Q: Let's start with the surface the binder covers. The target is a GIY-YIG domain-containing protein from Gammaproteobacteria, and the binder is a 94-residue miniprotein.
Target: MTTALYKFREGIPVFEQAINQLFEARPFVLGEADPPTNIGVYALFYDGALKYIGEAKGRKGLRDRLLSKHLSGDDNHTMQRVFMSKYPDRTDRRNFIKKNVSAKWLVMECPDTVSAVERLLIWALKPEWNNT
Starting binder: MPYPSLWDGTKKGLTEKEAIEKLKELAKKYDGKIVLIRYPESGRVYIQRFNRDTSEEEKKKLAEQYAEKSGLSVTLYYTAPDGKIKKKEFKPKQ

Predicted starting complex, target first:
Amino acid sequence: MTTALYKFREGIPVFEQAINQLFEARPFVLGEADPPTNIGVYALFYDGALKYIGEAKGRKGLRDRLLSKHLSGDDNHTMQRVFMSKYPDRTDRRNFIKKNVSAKWLVMECPDTVSAVERLLIWALKPEWNNT
Amino acid sequence: MPYPSLWDGTKKGLTEKEAIEKLKELAKKYDGKIVLIRYPESGRVYIQRFNRDTSEEEKKKLAEQYAEKSGLSVTLYYTAPDGKIKKKEFKPKQ
């Protein structure tokens, strides 16, 4: 077994555990979600389908990504762009998202593993909102 | 109670002594709700933190899955209810 394959095989069970734990997590609509400030990966669901895979590695972690950047961010974050034409008023759009988009997340401790899981899931699942 | 979490905290291997010392530190911090899984050949470690008490059989099943899915032997380290460090080796099936 090559050194590269050996190191990849060591990673396989940790990636499987991360994916299983993420998708087995209890979902919360964003208006009821209370994510922690830890780093980790998350998934967004709308209309019964997985729409987005993301990561949080910043100081305020999952809470900042899910409740600040996606709900009320000052830049053109993915969910804001998706619903802009149907809900042009920011308050109406924010309220719609809070009631209709749900999240699952997994707290992780290693930023390199967070990045790897996010990229693997985006590559494998091609969620619709990761291309918008 | 904190969320469960998964940690790959080593890019280089740990000796068994270092791994046991790391487990003792984290077990004290997380009230024993943790296991450490080590690949003996490389010394690389993975750590699963739990958000509740887990049985010894559940911890052993996790390590068995690591061995099976990686195709590599692993050693599970955990704290027993009496606080003593336990270890068990798991080999992949042929």
Where do they meet?

A: Mainly on target helix residues E10, P13, V14, E16, Q17 and A18, plus the strand and loop around V107 and E109. It is a greasy strip edged with acids. The binder covers it with strand 1 (L6, W7), strands 2 and 3 (Y39, R44, Y46) and helix 2 (L62, Y66, K69). Structures and affinity verdicts alike are computed predictions; no assay stands behind them.

Q: The first design carries L6M+S42N+R44K+R49H. How does it fare?

A: It is expected to reduce affinity greatly, and the parent sequence stays. In the parent, binder L6 packs on target V14 and A18, S42 hydrogen-bonds to E10, R44 forms a salt bridge with E10, and R49 only grazes E109. The model finds no trustworthy arrangement for the variant, so there are no new contacts to compare, and the four substitutions can't be separated.

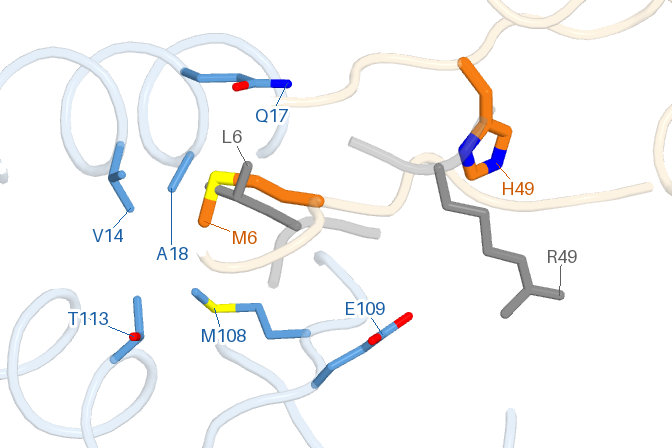
Close-up of L6M and R49H, with the old side chains gray, the new ones orange and target residues such as V14, A18 and E109 blue. Dashes in these pictures mark polar contacts in a single prediction; the description keeps to bonds found in a majority of the models.

Q: Next, Y39F+L62I+Y66L+K69R, on the same parent sequence?

A: Again a large expected reduction, so nothing is kept. Y39 reaches the backbone of target E10 through its side chain. On helix 2, L62 packs on Q17, Y66 on P13 and V14, and K69 pairs with E16. K69R keeps the positive charge, while Y66L gives up an aromatic ring, which may matter beside P13. With no dependable pose, that remains a guess.

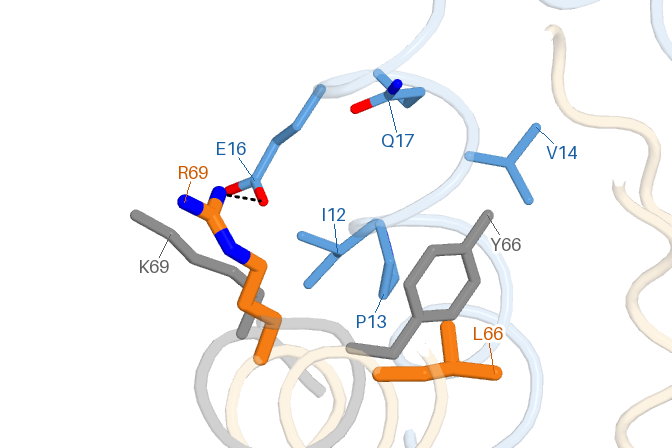
Close-up of K69R and Y66L on helix 2, near target P13, V14, E16 and Q17.

Q: What about a single substitution, R44E?

A: It is expected to reduce affinity greatly, and here one change carries the whole effect. R44, on strand 3, forms a salt bridge with target E10. Glutamate swaps that attraction for two like charges, the likely reason the predicted complex loses its definition. The parent sequence keeps R44.

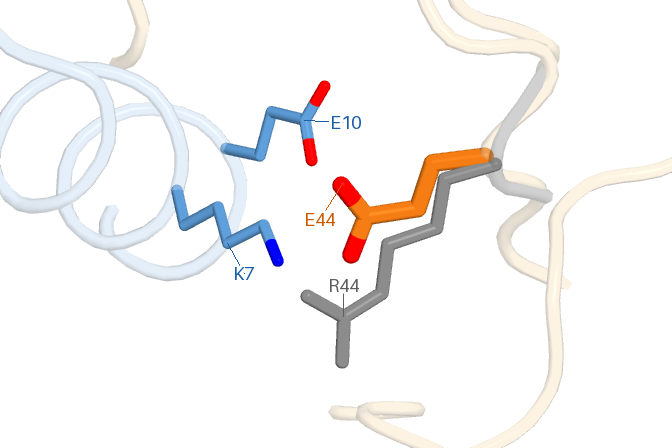
Close-up of R44E laid onto the earlier design's pose, with target K7 and E10.

Q: And Y3F+L6E+S42F+L72A?

A: This design too is expected to reduce affinity by a wide margin and is dropped. Y3 hydrogen-bonds to the backbone of target D34, L6 sits against V14 and A18, and S42 and L72 both touch Y6. L6E would put a charge on a greasy patch with E109 nearby, a plausible problem, but the model gives no reliable pose and the group can't be untangled.

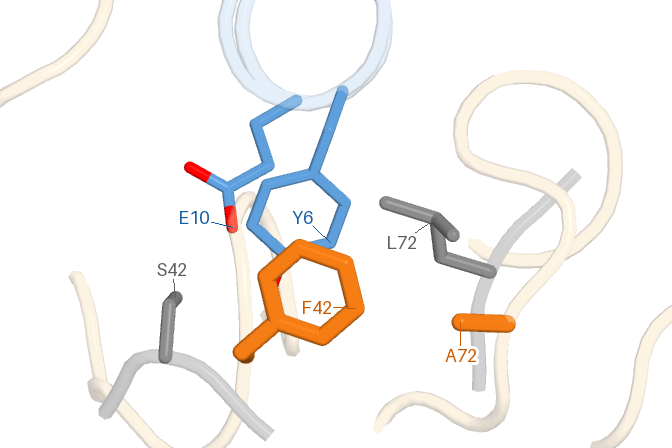
Close-up of S42F and L72A laid onto the earlier design's pose, with target Y6 and E10.

Q: Now P2S+Y66F, still on the starting sequence?

A: This pair is expected to enhance affinity, and it becomes the parent sequence. Y66 already packs on target P13 and V14; F66 keeps both and adds Q17. Losing the hydroxyl may suit this mostly nonpolar spot. P2, in the N-terminal loop, has no steady contact, and S2 merely grazes L106. The contacts point toward position 66, though the pair isn't tested apart.

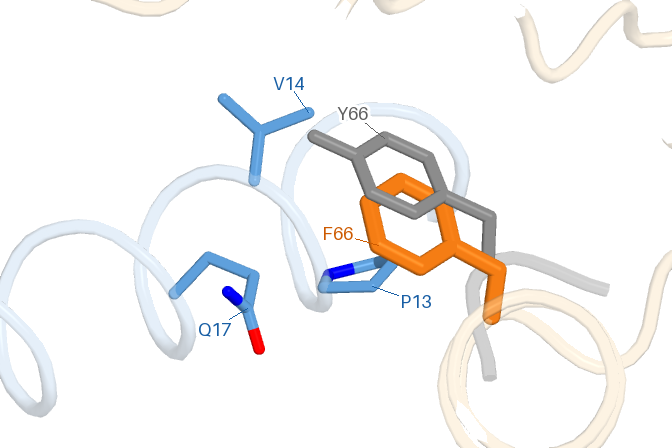
Close-up of Y66F, with target P13, V14 and Q17.

Q: On that new parent, S5D+F66Y?

A: It is expected to reduce affinity greatly, so F66 and S5 stay. F66Y restores the original tyrosine, giving up a ring that packs on target P13, V14 and Q17. S5, in the loop before strand 1, lies near E109, where aspartate would add a like charge. Either could contribute, but no confident structure emerges to show which.

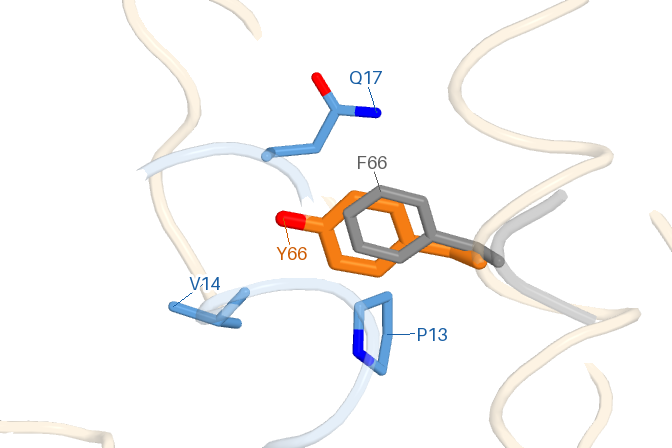
Close-up of F66Y, with target P13, V14 and Q17.

Q: Then W7I+D8G+G9F+Y39F, three of them consecutive in strand 1?

A: This design is expected to enhance affinity, and all four substitutions are carried forward. The binder shifts on the target. W7 had packed on E10 and V14; I7 now sits on A18 and L106, its backbone pairing with V107 and E109. G9 had no steady contact, whereas F9 packs on V14 and T113. G8 only skims the target, and F39 still packs on E10 without tyrosine's hydrogen bond. More nonpolar contact along strand 1 is the likeliest gain, but credit belongs to the group.

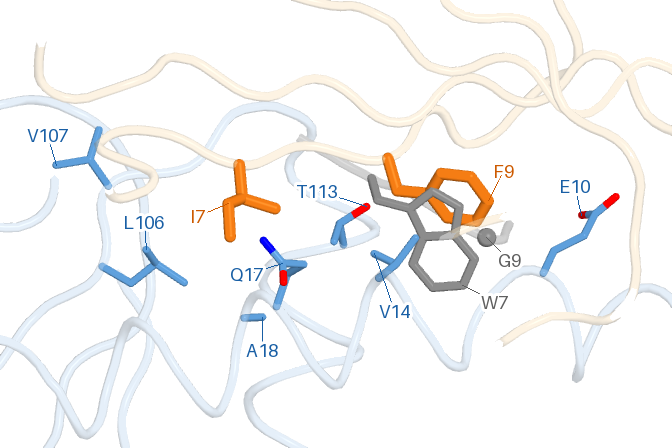
Close-up of W7I and G9F, the old binder laid onto the new pose, with target V14, A18, L106, V107 and T113.

Q: Does T10E alone help the new parent sequence?

A: No, it is expected to reduce affinity. T10, in the loop after strand 1, lightly touches target C110. E10 of the binder comes close to the target's E109, and like charges probably repel. Nearby, F9 loses its contacts with T113 and L6 leaves V107. A regained hydrogen bond from Q48 to Q21 doesn't make up for it, and T10 stays.

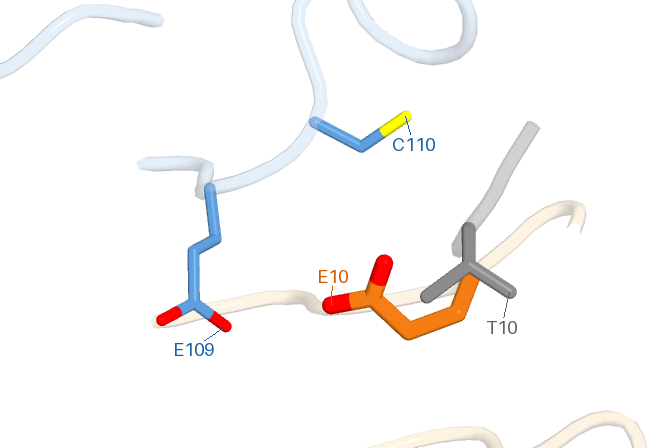
Close-up of T10E, with target E109 and C110.

Q: What does F9T+R44K do?

A: It is expected to reduce affinity, and the parent sequence is unchanged. F9 had packed on target V14 and T113; the smaller T9 makes no steady contact. K44 keeps a positive charge and does pack on E10, which R44 hardly reaches in this pose. The lost nonpolar bulk at position 9 looks the likelier cause, though the two changes come together.

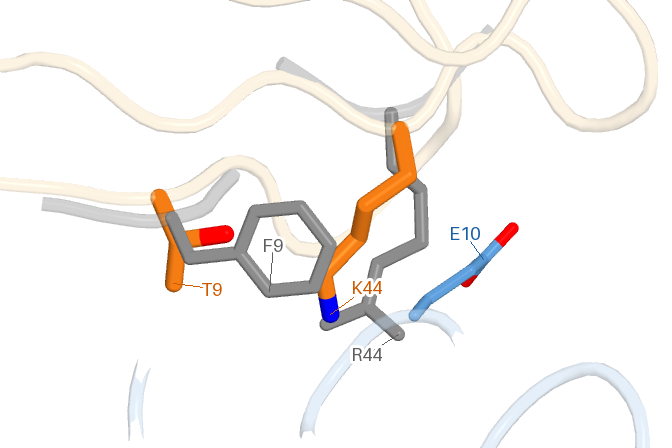
Close-up of F9T and R44K, the old binder laid onto the new pose, with target E10.

Q: And I7H+F39H+E41V+L72V?

A: A large expected reduction, so none is kept. I7 rests on target A18 and L106, F39 on E10, E41 on Y6, and L72 on Y6, R9 and E10. Histidine is more polar than isoleucine, a doubtful match for A18 and L106. The predicted complex is too uncertain to say how much each substitution costs.

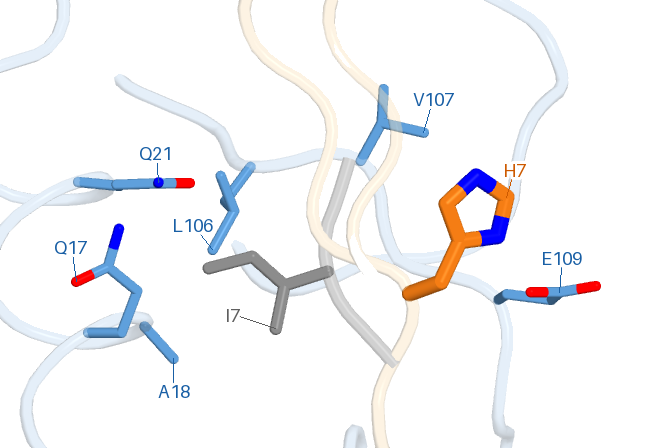
Close-up of I7H, with target A18, L106, V107 and E109.

Q: How about F9S+K69L?

A: It is expected to reduce affinity greatly, and both parent residues stay. S9 only brushes target C110 and T113, without F9's packing on V14. L69 packs on P13 and E16 but can't keep the lysine's salt bridge with E16. Both losses are plausible causes, and this design can't rank them.

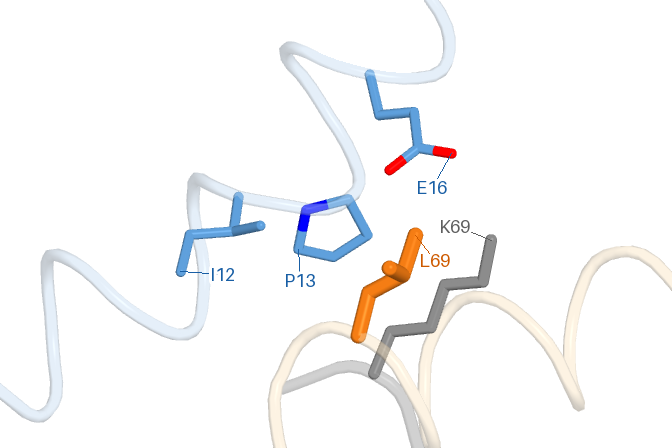
Close-up of K69L, with target P13 and E16.

Q: K69L returns in G8F+F9D+T10N+K69L. Is that any different?

A: It is still expected to reduce affinity, though less drastically, and is set aside. The pose shifts: F8 finds no steady contact, D9 lies near target D112, and N10 touches nothing lasting. L69 again packs on P13 and E16 without the salt bridge, while I7 moves off L106. Placing an acid near D112 in place of a packed ring probably hurts, but four changes share the result.

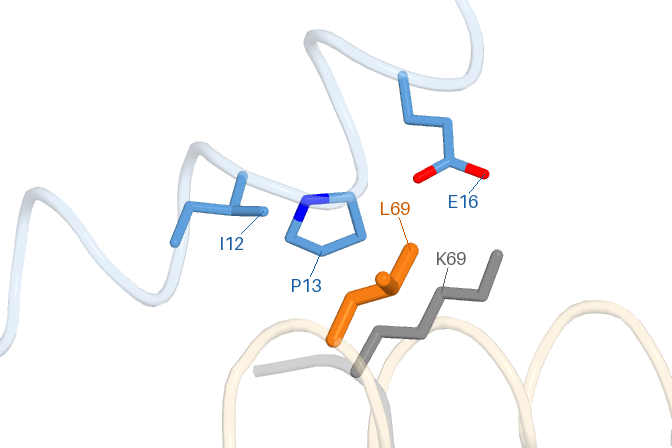
Close-up of K69L in the four-substitution design, with target P13 and E16.

Q: If an acid near D112 is a concern, what of K11E?

A: Affinity is expected to stay about the same, and K11 is retained. This loop residue packs on target D112 either way. Reversing its charge might be expected to hurt, yet the prediction barely responds, and the contacts don't explain why.

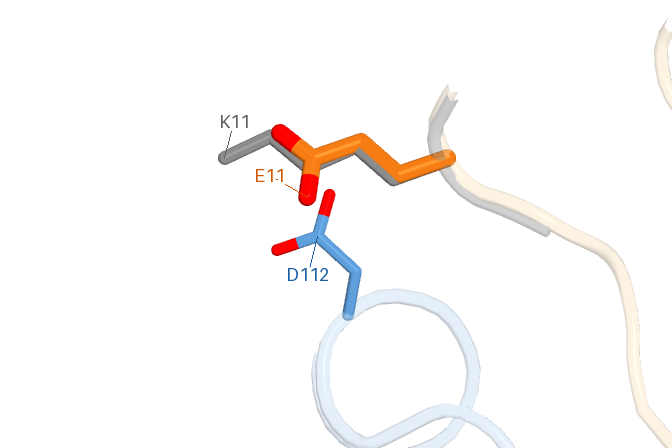
Close-up of K11E, with target D112.

Q: Next, I7R+F9M+L26H+F66Y?

A: It is expected to reduce affinity greatly, so the parent sequence holds. R7 loses I7's packing on target A18 and L106 and barely meets E109. M9 turns to E10, leaving V14 and T113. Y66 stays on P13 and V14 and gains a hydrogen bond to Q17, while H26 of helix 1 makes no steady contact. The lost nonpolar packing on strand 1 is the clearest deficit, though not an isolated one.

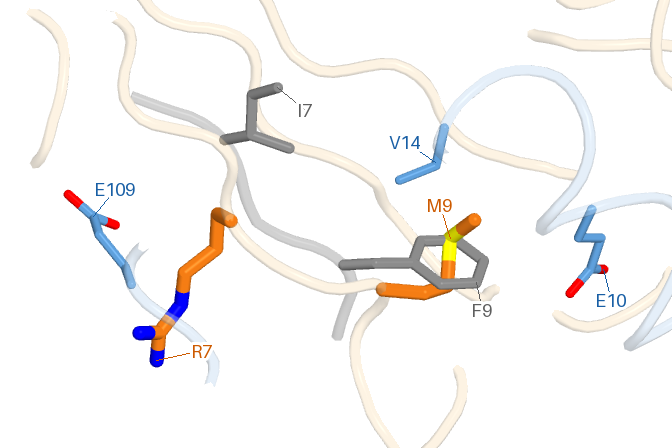
Close-up of I7R and F9M, the old binder laid onto the new pose, with target E10, V14 and E109.

Q: L26M+R44K looks milder. Is it?

A: It is still expected to reduce affinity, and isn't adopted. M26 skims target E109 as L26 did, and K44 stays as loosely placed near E10 as R44. The visible loss is elsewhere: F9 drops its contacts with T113. Why such conservative changes lead there, the contacts don't say.

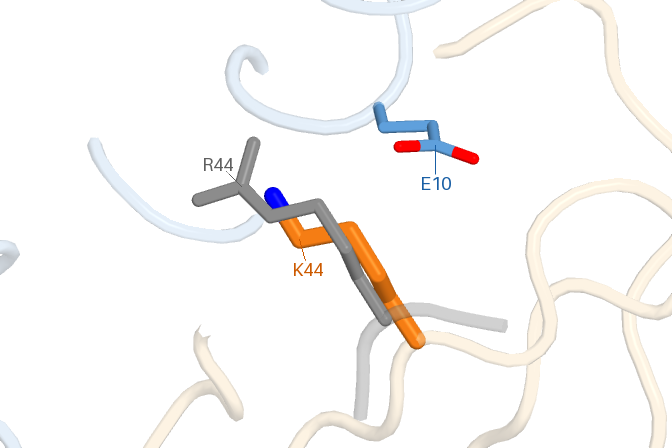
Close-up of R44K, with target E10.

Q: And I20E, on helix 1?

A: Expected affinity is essentially unchanged, and I20 is kept. Neither side chain has a steady contact with the target, so a new charge there has little at the interface to disturb.

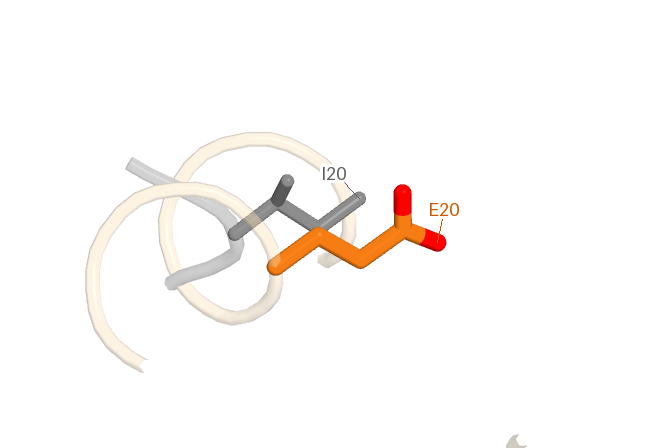
Close-up of I20E, with no target residue near enough to be drawn.

Q: What about L6I+F9H+E41D+F66L?

A: It is expected to reduce affinity greatly, and the parent sequence stands. L6 packs on target V107, M108 and E109, F9 on V14 and T113, E41 on Y6, and F66 on P13, V14 and Q17. Two of the four substitutions remove phenylalanines from the interface, a likely cost, but the model offers no firm pose in which to check it.

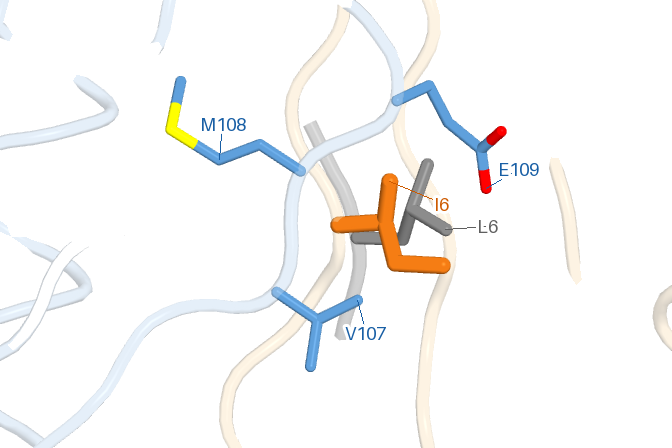
Close-up of L6I, with target V107, M108 and E109.

Q: And L6M+I7F+F9D+F39Y?

A: This design is expected to reduce affinity, so it goes no further. M6 only grazes target V14, V107 and T113, F7 leaves A18 and L106 for E109, and D9 loses F9's packing. Y39 regains its hydrogen bond to the backbone of E10, and Q48 bonds to Q21. Those polar gains apparently don't offset the lost nonpolar contact.

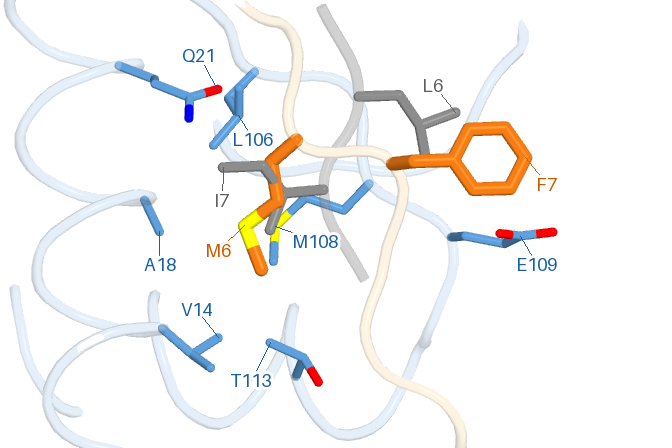
Close-up of I7F and L6M, with target V14, A18, L106, M108 and E109.

Q: Then Y46F alone, on strand 3?

A: It is expected to enhance affinity, and F46 enters the parent sequence. The ring packs on target V14 and Q17 before and after. Tyrosine's hydroxyl makes no recorded bond to the target, so shedding it may simply suit a nonpolar setting. P4 also gains packing on V107, and Q48 a hydrogen bond to Q21.

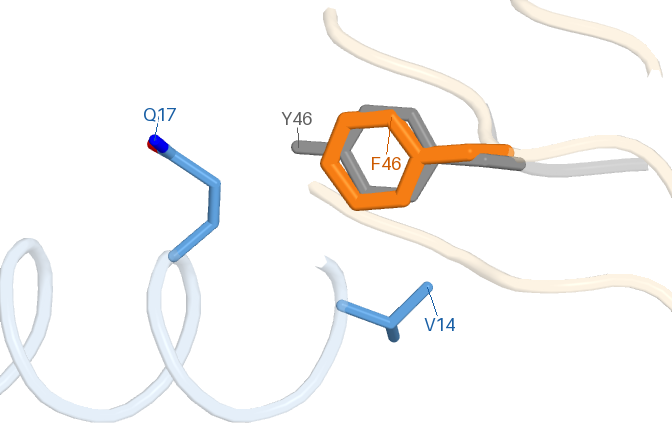
Close-up of Y46F, with target V14 and Q17.

Q: Which sequence ends up ranked best?

A: The one carrying P2S, W7I, D8G, G9F, Y39F, Y46F and Y66F, with a large expected gain in affinity over the start and a confidently predicted interface.
Final binder: MSYPSLIGFTKKGLTEKEAIEKLKELAKKYDGKIVLIRFPESGRVFIQRFNRDTSEEEKKKLAEQFAEKSGLSVTLYYTAPDGKIKKKEFKPKQ

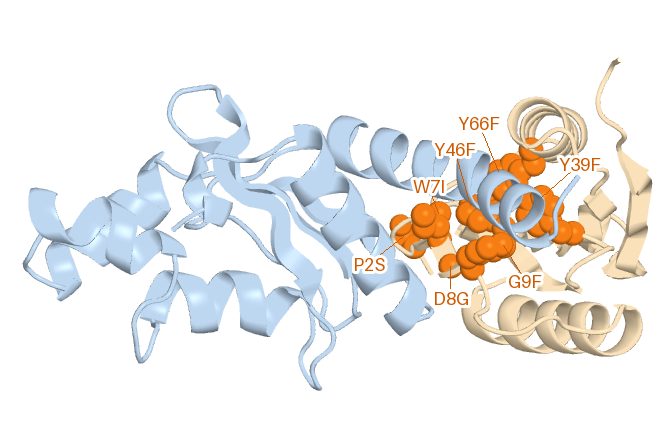
The whole final complex, target pale blue and binder pale orange, with the side chains that differ from the start as orange spheres.

Q: So what does this target want from a binder?

A: The predictions favor nonpolar side chains on strand 1: L6 against target V107 and M108, I7 against A18 and L106, F9 against V14 and T113. Every replacement tried at these positions in the later parent falls in a design expected to bind less well, though always alongside other changes.

Phenylalanine is favored at 46, facing V14 and Q17, where it is tested alone. It also looks good at 66, over P13, V14 and Q17, and acceptable at 39, beside E10, but those rest on grouped substitutions.

Near the target's acids, avoid adding negative charge by default. R44E, in the starting pose, and T10E, near E109, are each expected to reduce affinity on their own. K11E, near D112, is a neutral exception. Keeping K69 opposite E16 is sensible, though its replacements were never tested alone. Position 20, away from the interface, tolerates a charge and offers little to gain.